# Nanobody mutations against a Sphingomonas PilZ domain-containing protein

Target, a PilZ domain-containing protein from Sphingomonas: MDGFSGDAKGAPNSSPSDQRAHERNPALLMAMLQLEDDDEGPQQVRIRNLSERGLMAEPGYPVSVGTVAVLDLPGVGAVQGKVAWSAEGRIGIALDDSIDPAAVQAAGDS

Starting nanobody, numbered sequentially along the chain: DVQLVESGGGLVQPGGSLRLSCAASESDFSSVFMAWYRQGPGEQRELVAVIMDSGFTFYADSVKGRFTISRDNAKNMVYLLMSNLRPEDTAVYYCNRVSDNPWGQGTQVTVSS

Here is the predicted structure of the unmutated complex.
Amino acid sequence: MDGFSGDAKGAPNSSPSDQRAHERNPALLMAMLQLEDDDEGPQQVRIRNLSERGLMAEPGYPVSVGTVAVLDLPGVGAVQGKVAWSAEGRIGIALDDSIDPAAVQAAGDS
Amino acid sequence: DVQLVESGGGLVQPGGSLRLSCAASESDFSSVFMAWYRQGPGEQRELVAVIMDSGFTFYADSVKGRFTISRDNAKNMVYLLMSNLRPEDTAVYYCNRVSDNPWGQGTQVTVSS
């Protein structure tokens, strides 16, 4: 299940091509996720989108709103936030501190 | 007043369209996520659509392809454009900044012939 509509940026209608809305490798952005109340250890999850202050990840199961989450983002390191919403195997995490999204390295980047 | 205010609901025939509006304060609008939820008769409130501060969106499977969430930063507004409405879309629709629990009155959408 894929929730993005191809116009996620709210940008003007005149994109140079279709690539802007889909990023070349959005499905390859992976991070290690640890949830505060989860008996499971850190797990690798797909990151669907991120900004300076938040991200959407796919753990594949419901997570309670308010759960503290720690992610190890390649290129940035450990970041902490709280689950803001959970639906259909996806969660949104509001980060405690801002990050530079451009510093995060997707899986398969050199 | 700092409450989120939903509007735009009404009675519409199956297959019709409506645009819901959510007036938010500047502090609410700066949230990482803004979302629409709905609650049908006797049902629990369910998430319908989310928009991130990046502009990225998520839709529940039940509305994907029919509903569009958007935001207008200049007006501090969040919208839900609903197309091809079905009777099962009948619900009170709520806007919220997902990390905060206060709910407004919502706006009633009724899809009936």

All structures and effects on binding described here are computer predictions, and none was measured in a laboratory.

## The CDR1 and CDR3 loops

Q: What happens with valine in place of the nanobody's Phe33?

A: The mutant ranks far lower than the parent sequence, the best design so far. Phe33, in CDR1, lies against the target's Ala84, Trp85, Gly92 and Ile93, whereas the valine mutant cannot be placed reliably on the target. Valine is probably too small to cover this largely nonpolar patch.

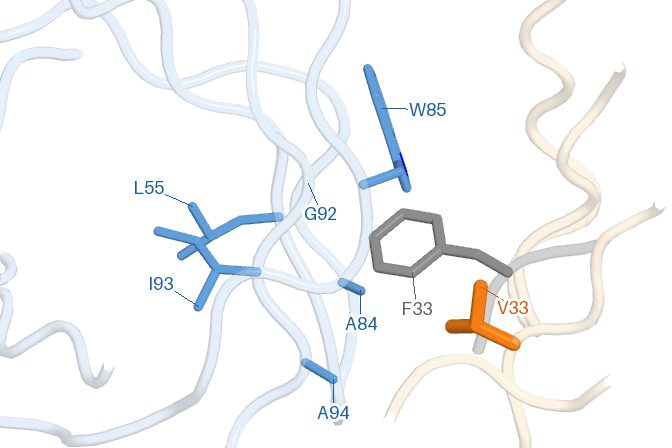
Valine in place of Phe33 near the target's Ala84, Trp85, Gly92 and Ile93, with the old side chain gray, the new one orange and target residues blue. Dashes in these pictures mark polar contacts in a single prediction; the text follows the consensus of the predictions, so the two can differ.

Q: How does aspartate in place of Ser31 fare?

A: It ranks higher and becomes the parent sequence. Both side chains only graze the target's Arg53, so the contacts do not explain the gain. A negative charge near that arginine may offer some longer-range attraction.

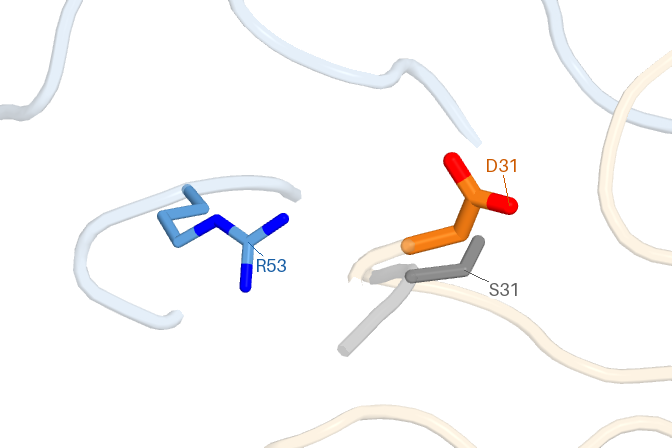
Aspartate in place of Ser31, with the target's Arg53.

Q: What does proline in place of Ser99 do?

A: The ranking is essentially unchanged, and serine stays. This CDR3 position trades contact with the target's Val65 for contact with Ala84, apparently an even exchange.

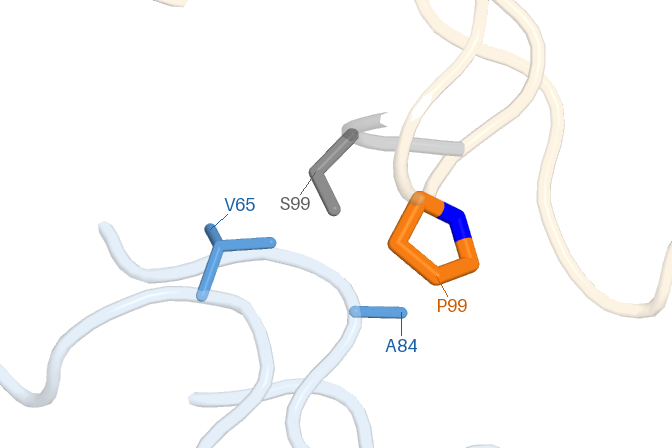
Proline in place of Ser99 near the target's Val65 and Ala84, with the old binder overlaid on the new pose.

## CDR2 and the loops beside it

Q: What follows from asparagine in place of Phe33 together with valine in place of Phe56?

A: This mutant ranks far lower. In the parent sequence, Phe33 covers the target's Ala84, Trp85 and Gly92 to Ala94, while Phe56 in CDR2 meets the target's Asn49 and Met56. With both rings gone, no dependable binding arrangement emerges. Lost nonpolar surface is a likely cause, though the blame cannot be divided between the mutations.

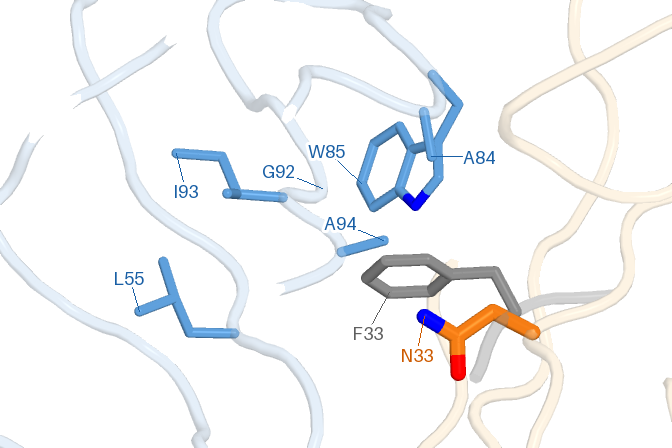
Asparagine in place of Phe33 near the target's Ala84, Trp85 and Gly92 to Ala94, with the mutant overlaid on the earlier pose.

Q: And tryptophan in place of Phe56?

A: The result is a far lower rank. Tryptophan keeps the contact with the target's Asn49 but leaves Met56 and touches Phe4, near the target's N-terminus. The larger ring may fit poorly where phenylalanine lies against the methionine.

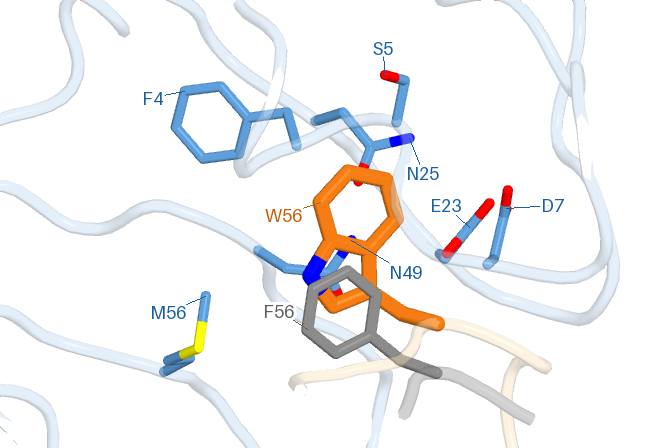
Tryptophan in place of Phe56, with target residues including Phe4, Asn49 and Met56.

Q: How does the design respond to asparagine in place of Asp53?

A: It ranks far lower. The nanobody's Asp53, in CDR2, forms a hydrogen bond to the target's Ser51 and a salt bridge with the target's Arg53, while the mutant's position on the target is uncertain. Asparagine has nearly the same shape and can still hydrogen bond, which suggests that the charge matters.

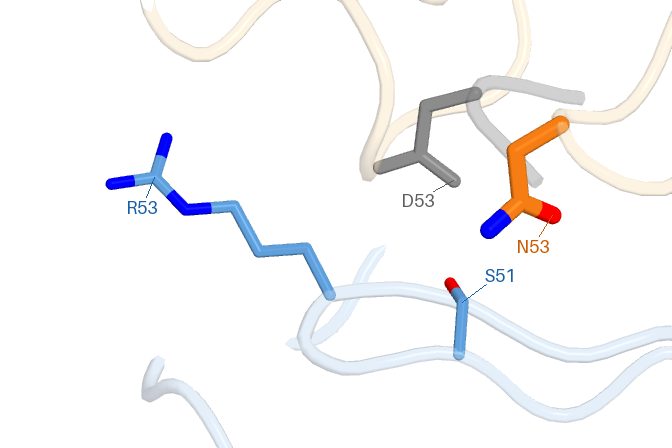
Asparagine in place of Asp53, with the target's Ser51 and Arg53.

Q: What about isoleucine in place of Phe33 plus arginine in place of Ser54?

A: Together they rank far lower. The parent sequence has Phe33 on the patch around the target's Trp85 and a hydrogen bond from Ser54 to the target's Asn49, but the mutant yields no trustworthy complex. Isoleucine lacks the broad ring, and arginine brings bulk and positive charge to a surface that already has arginines. Either could be responsible.

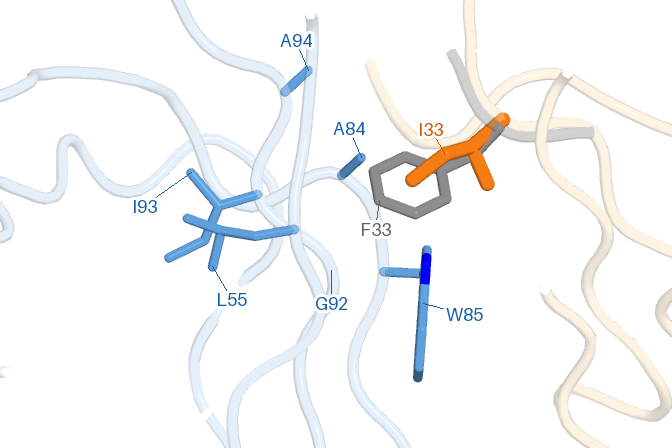
Isoleucine in place of Phe33 near the target's Ala84, Trp85 and Gly92 to Ala94, with the mutant overlaid on the earlier pose.

Q: Where does serine in place of Asp53 rank?

A: Far lower than the parent sequence, and no well-defined complex is predicted. A hydroxyl could in principle hydrogen bond to the target's Ser51, but serine is shorter than aspartate and cannot form the salt bridge with the target's Arg53.

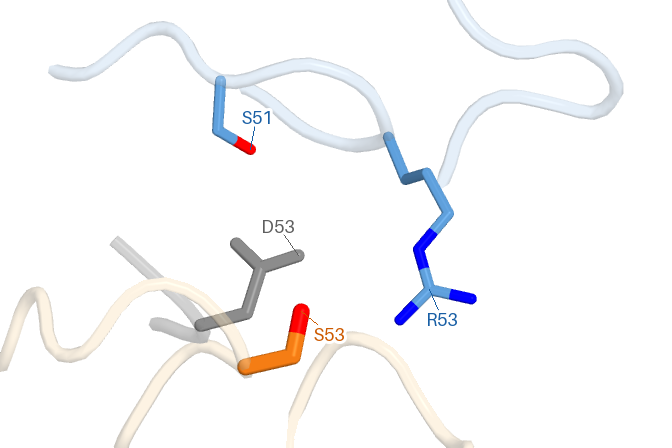
Serine in place of Asp53, with the target's Ser51 and Arg53.

Q: What is the effect of alanine in place of Asp53?

A: This mutant also ranks far lower. A methyl group can make neither the hydrogen bond to the target's Ser51 nor the salt bridge, and the placement is again unreliable. Asparagine, serine and alanine all remove the negative charge, the simplest explanation for their shared outcome.

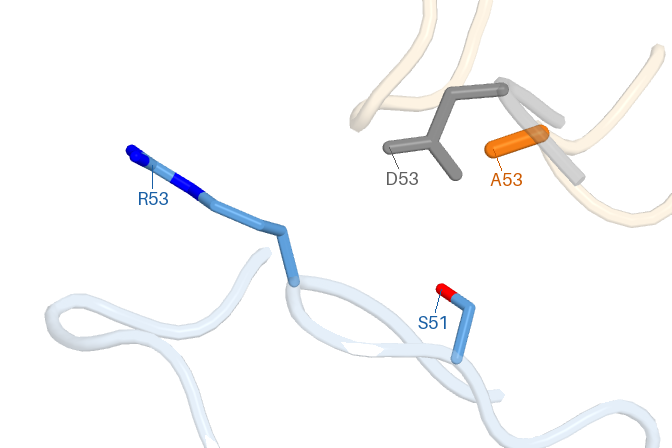
Alanine in place of Asp53, with the target's Ser51 and Arg53.

Q: How do leucine in place of Phe56 and arginine in place of Ser99 fare together?

A: The pair ranks far lower. Leucine still touches the target's Asn49 but loses Met56, and arginine gives up serine's contact with the target's Val65 without finding a lasting partner. Tryptophan at position 56 also lost the methionine, hinting that this contact matters, although leucine's own effect is not isolated here.

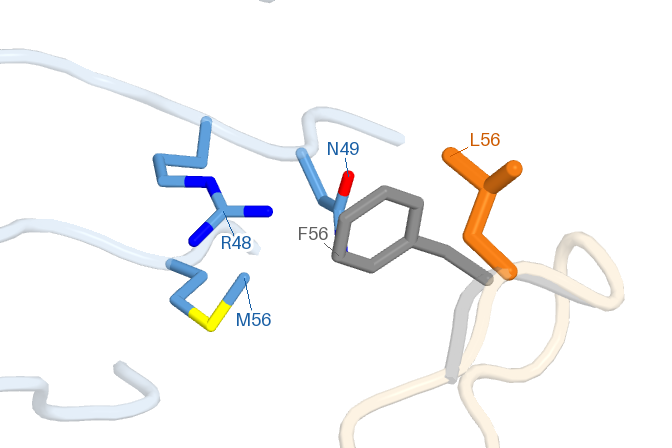
Leucine in place of Phe56, with the target's Arg48, Asn49 and Met56.

Q: What comes of tryptophan in place of Phe58?

A: The mutant ranks lower. Phe58, in CDR2, reaches the target's Met56, Trp85, Ala87, Glu88 and Arg90, and tryptophan loses Met56 and Arg90 while keeping the rest. Elsewhere, the nanobody's Met52 gains contact with the target's Met56, and its Leu47 loses the target's Ala87. The bulkier ring seems to shift the surrounding fit unfavorably.

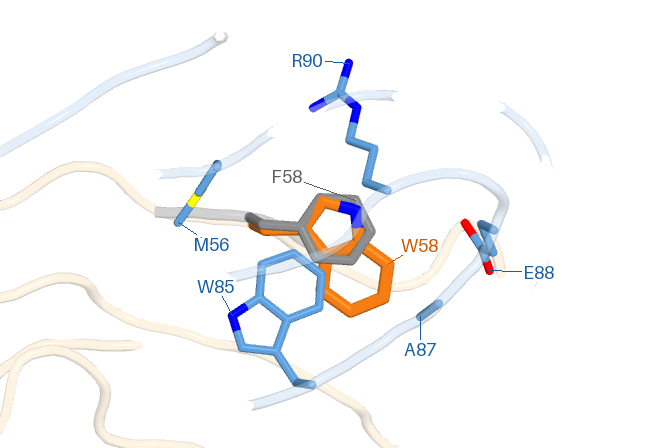
Tryptophan in place of Phe58, with the target's Met56, Trp85, Ala87, Glu88 and Arg90.

## Side chains facing the target's Arg53 and Trp85

Q: What happens with leucine in place of Val32?

A: It ranks higher and is carried forward, joining Asp31 in the parent sequence. Valine at this CDR1 position touches the target's Arg53 and Ala94. Leucine keeps both and also reaches Gly54, so its extra length probably fills space left open beside the glycine, which has no side chain.

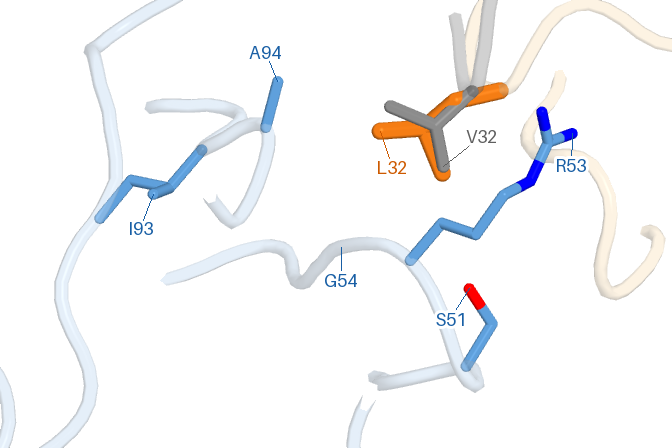
Leucine in place of Val32, with target residues including Arg53, Gly54 and Ala94.

Q: And isoleucine in place of the new Leu32?

A: That mutant ranks lower, so leucine stays. Isoleucine holds the target's Arg53 and Ala94 but misses Gly54, just as valine did. Both branch next to the backbone, while leucine branches one carbon farther out, which suggests that shape counts as well as size.

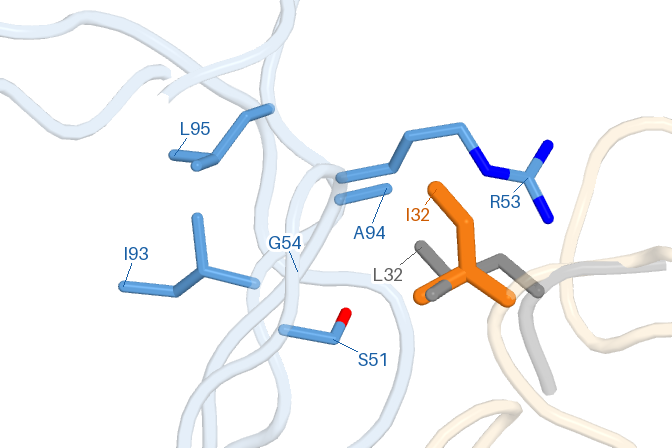
Isoleucine in place of Leu32, with target residues including Arg53, Gly54 and Ala94.

Q: How does tryptophan in place of Val50 fare?

A: It ranks far lower. Val50, in CDR2, rests against the target's Trp85, and the mutant has no convincing placement on the target. There is probably too little room for another large ring here.

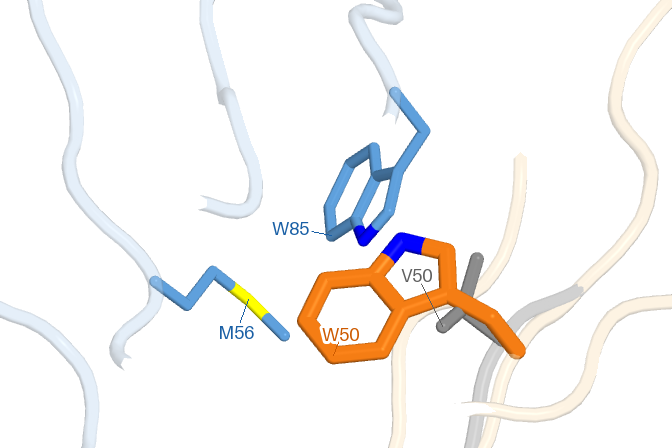
Tryptophan in place of Val50 near the target's Met56 and Trp85, with the mutant overlaid on the earlier pose.

Q: What results from arginine in place of Leu32 with aspartate in place of Val50?

A: The combination ranks far lower. Leu32 meets the target's Arg53, Gly54 and Ala94, and Val50 meets its Trp85, but the mutant's binding mode is unresolved. Arginine could repel the target's Arg53, and aspartate could be costly to bury against Trp85. Their separate effects are unknown.

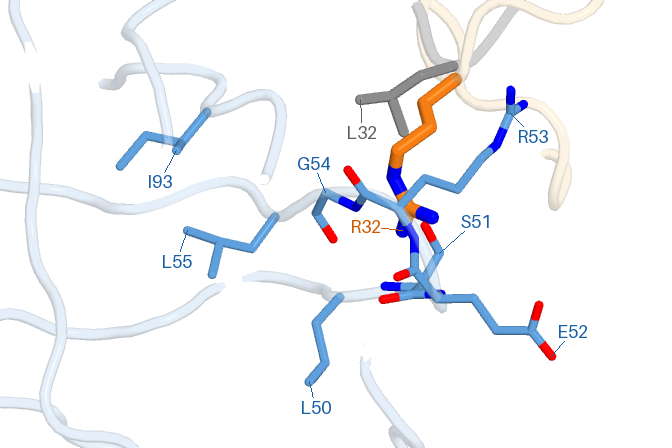
Arginine in place of Leu32 near the target's Leu50 to Leu55 and Ile93, with the mutant overlaid on the earlier pose.

Q: What about aspartate in place of Phe29 together with proline in place of Val98?

A: This mutant ranks higher, and both mutations are kept. Position 29, in CDR1, makes no consistent contact with the target before or after. In CDR3, Val98 touches the target's Trp85, while proline touches Ala84 as well. Proline may sit more snugly or stiffen the loop, but neither mutation was tried alone, so neither can take the credit.

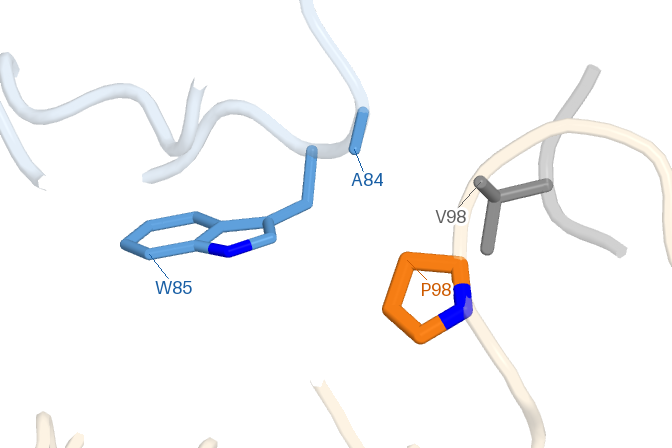
Proline in place of Val98, with the target's Ala84 and Trp85.

## The whole interface

The best design carries Asp29, Asp31, Leu32 and Pro98. It ranks far higher than the starting nanobody, and its interface is predicted with confidence.

Final nanobody: DVQLVESGGGLVQPGGSLRLSCAASESDDSDLFMAWYRQGPGEQRELVAVIMDSGFTFYADSVKGRFTISRDNAKNMVYLLMSNLRPEDTAVYYCNRPSDNPWGQGTQVTVSS

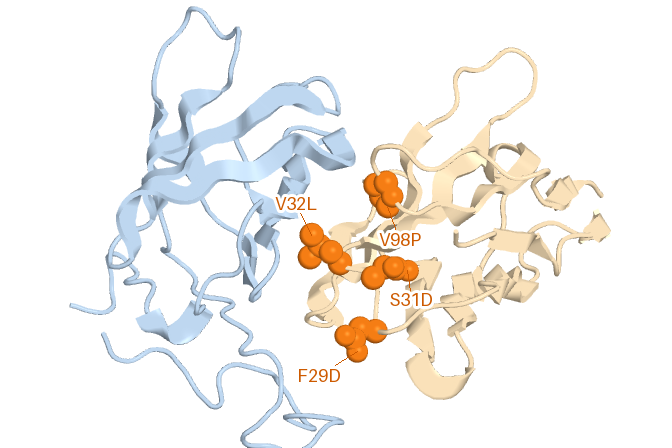
The final complex, with the target pale blue, the binder pale orange and side chains that differ from the start as orange spheres.

The predictions favor a binder that covers the target's strands around Met56 and Trp85 with closely fitted nonpolar side chains. The nanobody's Phe33 lies on the patch around Trp85, and its Phe56 and Phe58 both meet the target's Met56. Compact Val50 suits the space beside Trp85, and leucine is the preferred residue tried at position 32, where it reaches the target's Gly54. The nanobody's Leu47 and Met52 add nonpolar contacts but were never varied.

On the polar side, the predictions favor aspartate at nanobody position 53, paired with the target's Ser51 and Arg53. Nearby, the nanobody's Ser54 hydrogen bonds to the target's Asn49, and its Ser30 makes a backbone hydrogen bond with the target's Arg53. Asp31 is a favorable addition, while Asp29 and Pro98 are supported only as a pair.

The predictions argue against removing the charge of Asp53, shrinking Phe33, putting a β-branched residue at position 32, or enlarging positions 50, 56 or 58 to tryptophan. Every mutant that introduced arginine also ranks far lower, though each carried another mutation that could account for the drop.